Target, an Immunity protein 35 domain-containing protein from Flavobacteriales: MLTDKEMLQIAERYLKKIGEGSIEAMIYSDDTIKKPYGNIYFFNSKKFILTGEFKYELGGNAPFLVEK

Starting antibody Fv: VH: QVQLVQSGAEVKKPGSSVKVSCKASGGTLNKVTVSWVRQAPGQGLEWMGWIIPATGKANYAQKFQGRVIITADESSNTAYMELNSLKSEDTAVYYCAKGLQEKYEKVYVLWSLIFDIWGQGTMVTVSS VL: DIVLTQTPLSLPVSLGDQASISCRSSQSLLDDFGNNQLHWYLQKPGQSPKLLIYKASNRASGVPDRFSGSGSGTDFTLKISRVEAEDLGVYFCSQDVSFYTVTFGAGTKLELK

In silico complex, binder last:
């Protein structure tokens, strides 16, 4: 069974992979949903999260589950 | 290997409501998105909305906003679609469909509107 | 709303023919991650739709390699290299690039001459 820290490391590795070459993604840490079977992460582009400017808001940024 | 089995055909009067169930077996709905799509006789496909069972978040096509309620029950592995204020033009086959599950190690992408498994369909007939 | 226009609406063929079906989108279907959010389904008579191709060119599990998809942006094509009897039915394209709605093309009926 993975810890919260281990699941987060997996989540960040996944985001780095899908954003490679074009998009830097960042997790909304306050929105993480914890379930008995794993954690659900929400994300957007780092630029959108830091600036709030809608031109940086991602479409297709599906939430994802890291299995515990 | 996932299968979606829907509730049986229904005959309804105008102004009433219908609630169709979609039970999954051979896999869990808490790692996927479920959508509802209808097809009127002799017509094409019309998307109605989706739900992410693990989060409870749902969204609806604008045409159905205010009339459709999509829900899911993780414990019974079942999604539901309720359509209210039925009219004769709501006569159609209603399908549930699950999103294609993309897996990357222990990561499951919870949103997909690529419908890889469909239920058998539920005929809803609205007539006076 | 994004409109998908399929051509032709009816495609008569002989078994063994090559078939080509077009889907044109009113807007680009390329998402922020470089994927074309265009998918193809086959609905055989009396059956539920079945996924054939997703993200323009990826064959779904169990789909024979005689099916191929191509295209990008607004223009997409489904090809069947050698039509078999089991391929007959209605082909639909779909898109979900906006993440708020799904729209389908009107369908292309593949039928025997």
């Amino acid at each position: 069974m993975l810890t919260d820290k281990e699941m987060l490391q997996i989540a960040e590795r996944y985001l780095k992979k899908i954003g490679e070459g074009s998009i830097e993604a960042m997790i909304y840490s306050d929105d993480t949903i914890k379930k008995p079977y794993g954690n659900i992460y929400f994300f957007n582009s780092k630029k959108f999260i830091l600036t709030g400017e809608f031109k940086y808001e991602l479409g297709g940024n599906a939430p994802f589950l890291v299995e515990k | 290997q996932v299968q979606l089995v829907q509730s049986g055909a229904e005959v309804k009067k105008p102004g009433s409501s219908v609630k169709v169930s979609c039970k999954a077996s051979g896999g869990t709905l808490n790692k996927v998105t479920v959508s509802w799509v209808r097809q009127a006789p002799g017509q094409g496909l019309e998307w109605m909305g989706w739900i992410i069972p693990a989060t409870g978040k749902a969204n609806y096509a604008q045409k159905f906003q205010g009339r459709v309620i999509i829900t899911a029950d993780e414990s019974s592995n079942t999604a539901y679609m309720e359509l209210n204020s039925l009219k004769s033009e709501d006569t159609a086959v209603y399908y549930c469909a699950k999103g294609l599950q993309e897996k990357y190690e222990k990561v499951y992408v919870l949103w997909s509107l690529i419908f890889d498994i469909w239920g058998q369909g539920t005929m809803v007939t609205v007539s006076s | 709303d994004i409109v998908l226009t399929q051509t032709p609406l009816s495609l008569p063929v002989s078994l063994g023919d090559q078939a080509s079906i077009s889907c044109r989108s009113s807007q680009s279907l390329l998402d922020d991650f470089g994927n074309n959010q265009l998918h193809w389904y086959l609905q055989k008579p009396g059956q539920s739709p079945k996924l054939l191709i997703y993200k323009a060119s990826n064959r779904a599990s169990g789909v024979p390699d005689r099916f191929s998809g191509s295209g990008s942006g607004t223009d997409f094509t489904l090809k069947i290299s050698r039509v078999e009897a089991e391929d007959l039915g209605v082909y639909f394209c779909s898109q979900d690039v906006s993440f708020y709605t799904v729209t389908f093309g009107a369908g292309t009926k593949l039928e025997l001459k």

The site centred on a target strand, F64 to E67, and the loop leading into it, L58 to P63. Helical residues Y14, K17 and I18 lay on one side, with I33, K35, Y37, I40 and F42 on the other. CDR-H3 paired with the strand backbone to backbone, CDR-H2 sat by I33 and I40, and VL covered the loop.

All structures and outcomes here were computed, and none came from an assay. Numbering is sequential along each chain rather than by an antibody scheme. Binder residues carry VH or VL, and unprefixed residues are the target's. Each design was built on and compared with the best so far, called the baseline.

Design 1 was VH Y108R + VL F99Y. The VH tyrosine had lain against L65 and E67, hydrogen bonding to both, while the VL phenylalanine covered G59 and G60. The result was a much poorer predicted binder. Arginine kept the backbone bond to L65 and formed a salt bridge with E67, but the new VL tyrosine made no lasting contact. Either mutation could have been responsible, and the added charge pair was not enough to compensate.

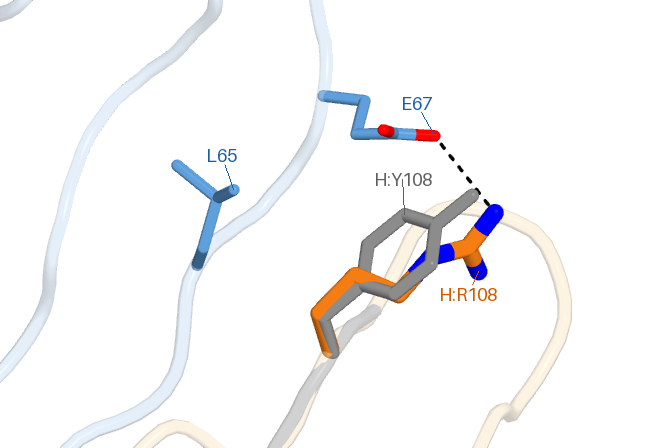
VH Y108R beside L65 and E67, with the old side chain in gray, the new one in orange and target residues in blue. Only one of the repeated predictions is pictured each time, with dashes for its possible hydrogen bonds; a bond that most other predictions lack is treated as absent in the text.

Design 2 combined VH K106M + VH L110K + VH W111L + VL D32R. VH K106 and VH L110 had made backbone bonds to E67 and P63 respectively, with the leucine nestled among I40, F64 and L65. The tryptophan had touched A62, and the aspartate L58 and G59. A large predicted loss followed. The pose shifted, and the original backbone pairing came apart, with VH L111 taking over the bond to P63. Putting a charge into a hydrophobic patch was a plausible trigger.

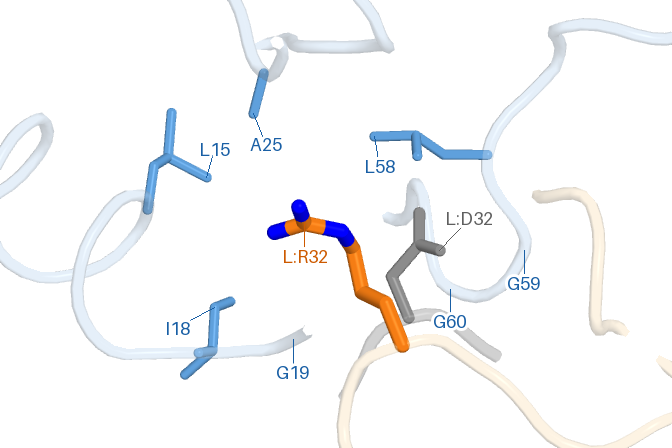
VL D32R near I18, L58, G59 and G60, with the old binder laid onto the new pose.

Design 3 carried VH I52E + VH L110S + VL D32F + VL F99T. The isoleucine had only grazed P63, the leucine had filled the patch beside it, and the VL pair had held L58 to G60. Predicted binding was far poorer. The new phenylalanine reached I18, I23 and L58, and threonine met G60 and A62, but serine lost the leucine's packing and backbone bond. That loss probably outweighed the new VL contacts.

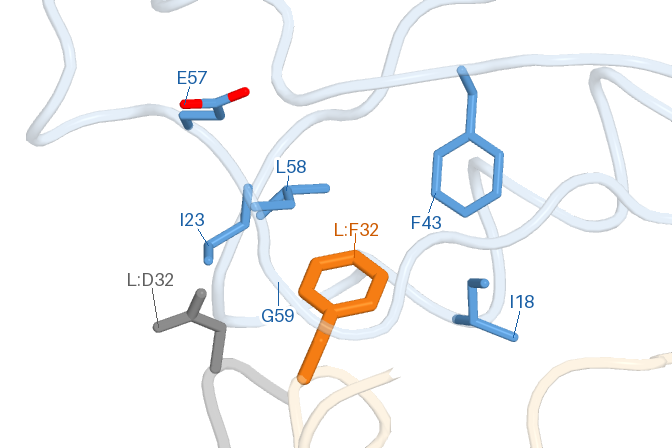
VL D32F among I18, I23, F43 and L58.

Design 4 was VH A54V + VH T55L + VH Y104F + VH E105R. Alanine had bonded to K35 through its backbone, threonine had touched I33 and I40, tyrosine had rested on Y14 and K17, and glutamate had paired with R13. Predicted binding was essentially unchanged, so the baseline stayed. Valine and leucine both met I40, and leucine also reached F42. This packing may have offset the loss of salt bridges to R13 and K35.

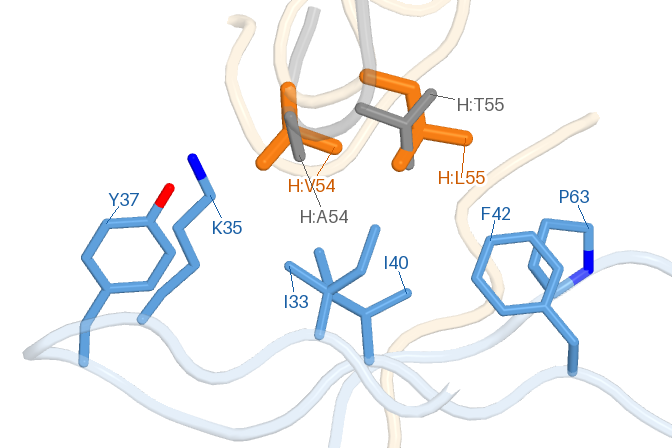
VH T55L + VH A54V near I33, K35, I40 and F42.

Design 5 introduced VH V109P + VH W111T. Valine had loosely brushed Y14 and A62 to F64, and tryptophan had leaned on A62. This was a better predicted binder and became the baseline. Threonine still touched A62, proline made only light contact, and VH I52 settled against P63. These small changes explained little, though proline may have stiffened CDR-H3 in a shape suited to strand pairing.

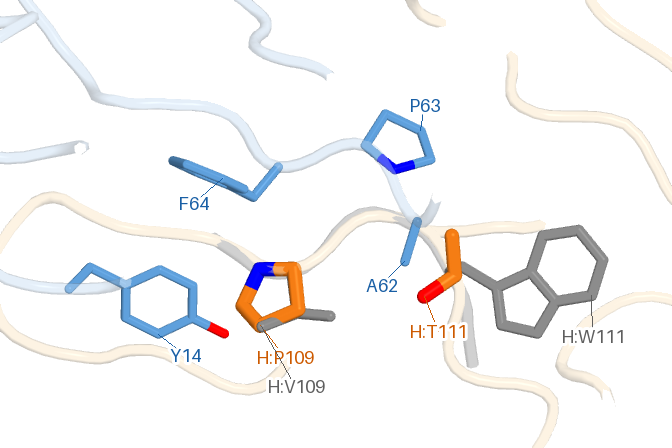
VH V109P + VH W111T beside Y14, A62, P63 and F64.

Design 6 tried VH I52T + VH Y104A + VH L110F + VL F33L. In that order, the old residues had contacted P63, Y14, the patch around F64, and I18 with I23. It gave a predicted loss. VH F110 reproduced the leucine's contacts, whereas the three smaller replacements largely let go of the target. The trimming therefore looked the likelier cause.

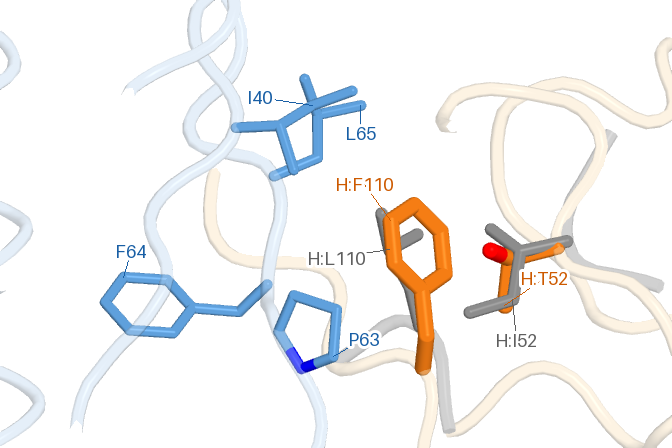
VH L110F + VH I52T with I40, P63, F64 and L65.

Design 7 was VH P109V + VL Q37Y. Proline had skimmed Y14, P63 and F64, and glutamine had made no persistent contact. The pair made a poorer predicted binder. Neither new residue engaged the target firmly, and VH I52 and VH T111 lost their packing. This fitted a role for proline in shaping the loop, although the VL tyrosine could also have hurt.

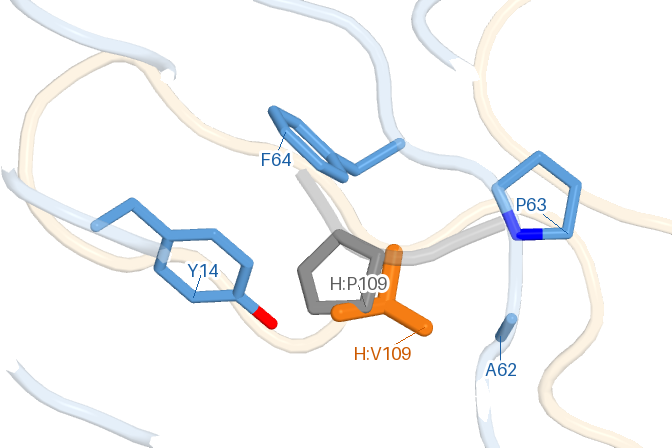
VH P109V near Y14, A62, P63 and F64.

Design 8, VH Y108H + VH L110H, replaced the tyrosine on L65 and E67 and the leucine in the hydrophobic patch. The predicted loss was large. Both backbone bonds survived, and only the packing on F64 disappeared. So modest a change hardly explained the outcome, but burying a polar histidine at VH 110 may have been costly.

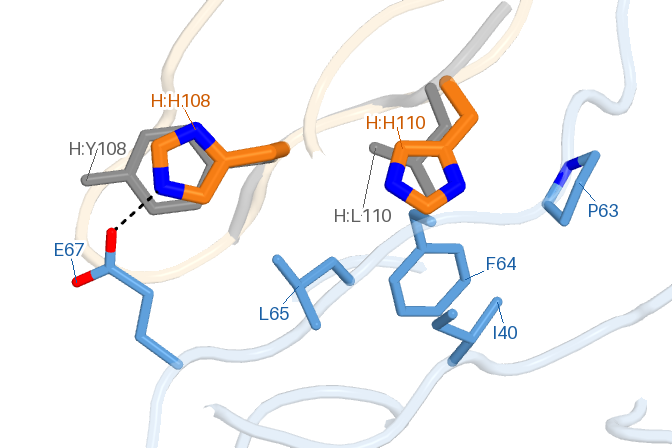
VH L110H + VH Y108H against I40, P63, F64, L65 and E67.

Design 9 made VH T55N + VH P109Y. Threonine had sat on I33 and I40, while proline had lightly touched Y14, P63 and F64. It came out a much poorer predicted binder. Asparagine only grazed I33 and F42, and tyrosine found no firm contact despite its size. Lost CDR-H2 packing and a less constrained CDR-H3 could both have contributed.

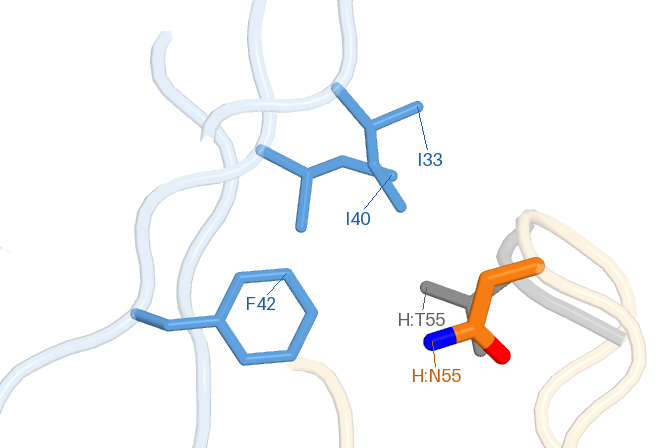
VH T55N beside I33, I40 and F42.

Design 10 was VH Y104D + VH Y108Q + VH L110N + VL S98Y. The VH residues had covered Y14, I40 and much of the strand, and serine had just reached G59. Predicted binding fell sharply. No reliable pose emerged, so new contacts could not be assigned. Swapping so much nonpolar surface for polar groups probably undermined the core of the interface.

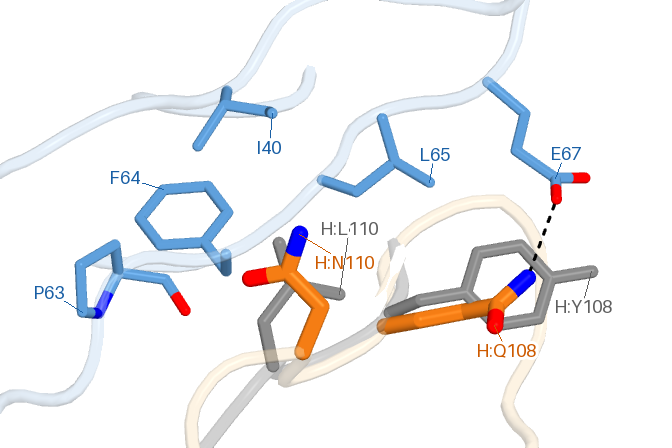
VH L110N + VH Y108Q with I40, P63, F64, L65 and E67.

Design 11 combined VH T55V + VH V107A + VL F33V + VL Y100D. Threonine had contacted I33 and I40, valine Y14 and F64, phenylalanine I18 and I23, and tyrosine, faintly, N61. The outcome was a predicted loss. The first three positions kept only I40, Y14 and I23 respectively, and VH E74 lost its bonds to K35 and Y37. Thinner packing was a likely cause, despite a new salt bridge from VH K103 to E67.

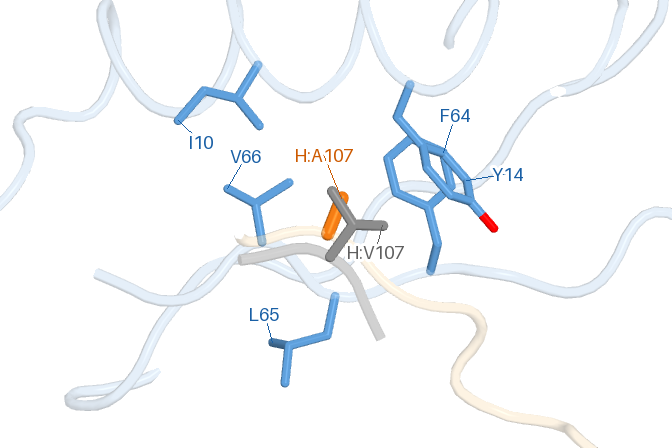
VH V107A near I10, Y14 and F64.

Design 12 carried VH N30W + VH V107E. Asparagine had rested on Y37, and valine on Y14 and F64. This was a far poorer predicted binder. Tryptophan scarcely met Y37, while glutamate touched I10 and Y14 but left F64. A carboxylate in such nonpolar surroundings would be expected to pay heavily for shedding water.

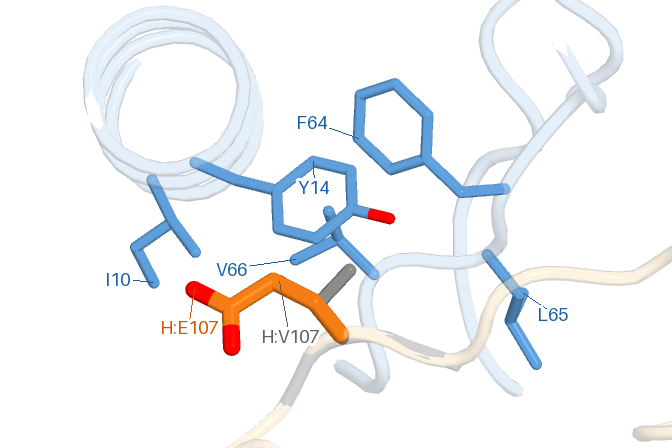
VH V107E near I10, Y14 and F64.

Design 13 was VH G99A + VH E105G + VH L113G + VL A60F, all at positions with no stable target contact in the baseline. It brought a predicted gain and became the new baseline. The replacements did not engage the target either. However, VL D31 now touched G60, VL D32 paired with the G59 backbone, and VL F33 reached N61, while VH L110 eased off I40 and F64. The effect was presumably indirect, perhaps through loop seating, and no single mutation could be credited.

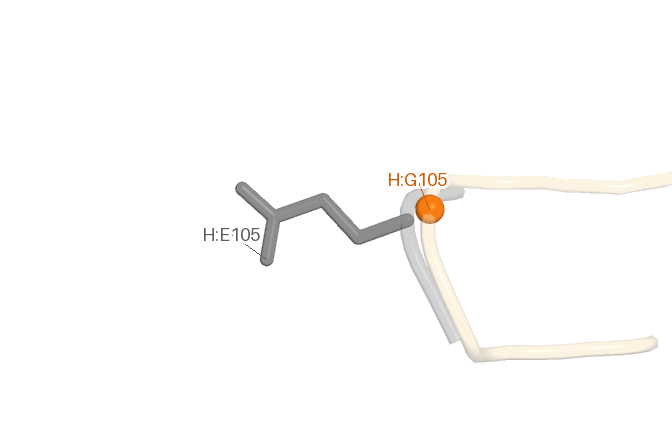
VH E105G, with no target residue close enough to be drawn.

Design 14 tried VH K57F + VH L110I. Lysine had lain against F42, and leucine had touched P63 and bonded to its backbone. Predicted binding held level, and neither mutation was kept. Phenylalanine stayed on F42, and isoleucine preserved the backbone bond while reaching I40 and F64. The patch apparently accepted another aliphatic shape.

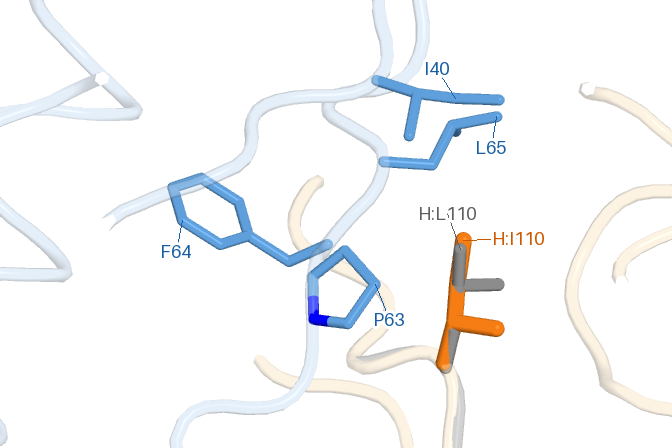
VH L110I among I40, P63, F64 and L65.

Design 15 was VH Y108N + VH P109H. Tyrosine had covered L65 and E67, and proline by now rested on Y14. There was no clear predicted gain or loss, so the baseline stood. Asparagine gave up the packing but kept the hydrogen bonds. Histidine bonded to Y14 and the A62 backbone and also met F64, possibly making up for the missing tyrosine ring and proline.

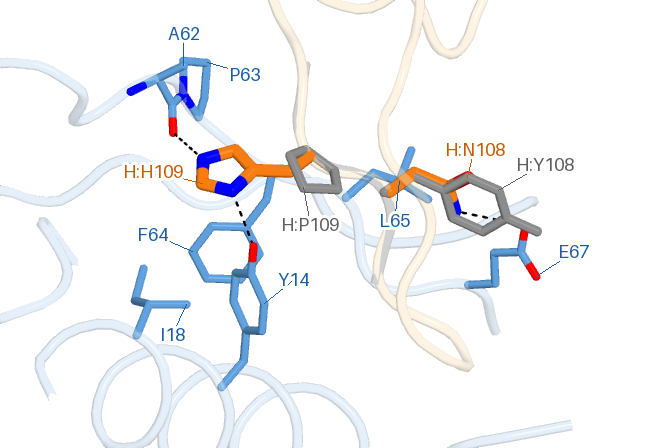
VH P109H + VH Y108N with Y14, A62, F64, L65 and E67.

Design 16 introduced VH Q101E + VH L110F. Glutamine had no regular target partner, and leucine had held P63. It was a comparable predicted binder and was not carried forward. Phenylalanine kept the backbone bond and spread over I40, F64 and L65, while some of the recently gained CDR-L1 contacts went. This supported the idea that the other mutations had caused the loss in design 6.

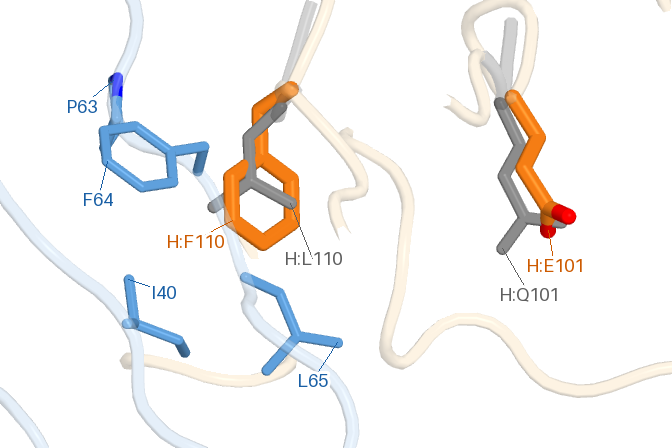
VH L110F + VH Q101E with I40, P63, F64 and L65.

Design 17 combined VH P109T + VL V97Y + VL F99R + VL Y100G. Proline had touched Y14, valine had paired with the G60 backbone, phenylalanine had covered A62 and P63, and tyrosine had brushed N61. A poorer predicted binder resulted. The bond to G60 vanished, and none of the replacements made more than glancing contact. A looser VL hold on the target loop was a reasonable explanation, though removing proline may have added to it.

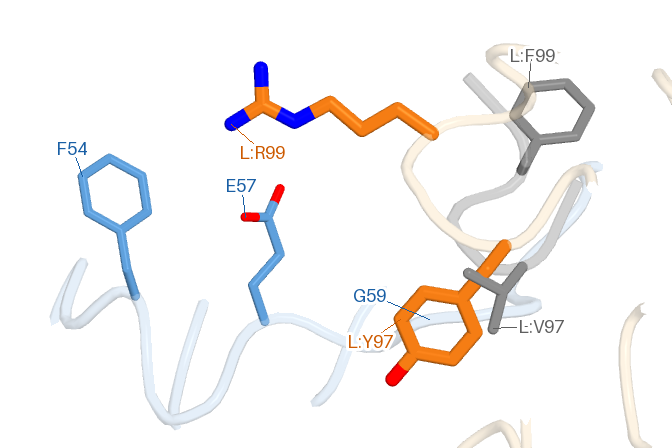
VL F99R + VL V97Y near F54, E57 and G59, with the old binder laid onto the new pose.

Design 18 was VH Y108W + VH L110Y, replacing the tyrosine on L65 and E67 and the leucine on P63. Predicted binding was about the same, leaving the baseline in place. Tryptophan matched the old contacts, and the new tyrosine kept the P63 bond and added F64. Both positions seemed to have room for a larger aromatic without profiting from it.

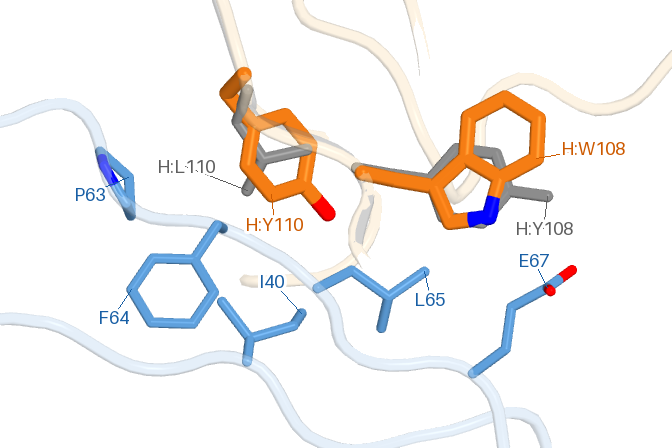
VH Y108W + VH L110Y against I40, P63, F64, L65 and E67.

The best overall was design 13, a better predicted binder than the start, with a confidently modelled interface. It carried VH G99A + VH E105G + VH V109P + VH W111T + VH L113G + VL A60F.

Its sequence: VH: QVQLVQSGAEVKKPGSSVKVSCKASGGTLNKVTVSWVRQAPGQGLEWMGWIIPATGKANYAQKFQGRVIITADESSNTAYMELNSLKSEDTAVYYCAKALQEKYGKVYPLTSGIFDIWGQGTMVTVSS VL: DIVLTQTPLSLPVSLGDQASISCRSSQSLLDDFGNNQLHWYLQKPGQSPKLLIYKASNRFSGVPDRFSGSGSGTDFTLKISRVEAEDLGVYFCSQDVSFYTVTFGAGTKLELK

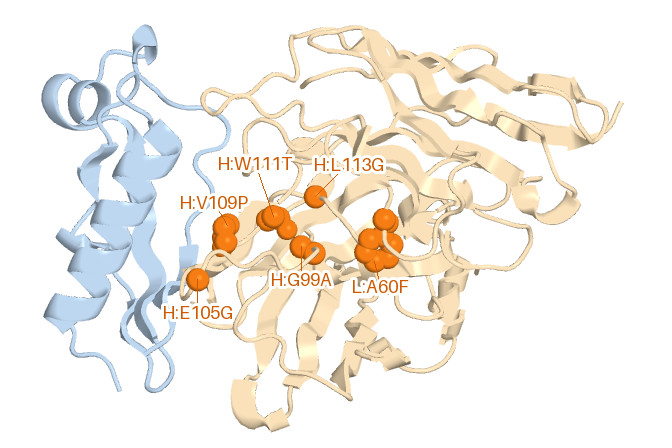
The whole final complex, with the target in pale blue, the binder in pale orange and side chains that differ from the start as orange spheres.

For this target, the predictions favored a CDR-H3 whose backbone at VH 106, 108 and 110 paired with E67, L65 and P63. VH 110 suited a sizeable hydrophobic or aromatic side chain: leucine, isoleucine, phenylalanine and tyrosine all appeared workable, whereas every design with lysine, serine, histidine or asparagine there showed a large predicted loss. Valine was the best residue seen at VH 107, against Y14 and F64. VH 108 took tyrosine or tryptophan, and asparagine in the company of VH H109.

Around that core, the predictions favored phenylalanines at VL 33 and VL 99, covering I18, I23 and the target loop, and threonine or leucine at VH 55 near I40. Shrinking these contacts or making them more polar generally accompanied predicted losses, and extra salt bridges to E67 brought no evident benefit. The predicted gains came from VH P109 with VH T111 and from mutations outside the direct contacts, which suggested preserving the hydrophobic core while adjusting the loops that present it. Every design changed several residues, so each single-position preference remained an inference.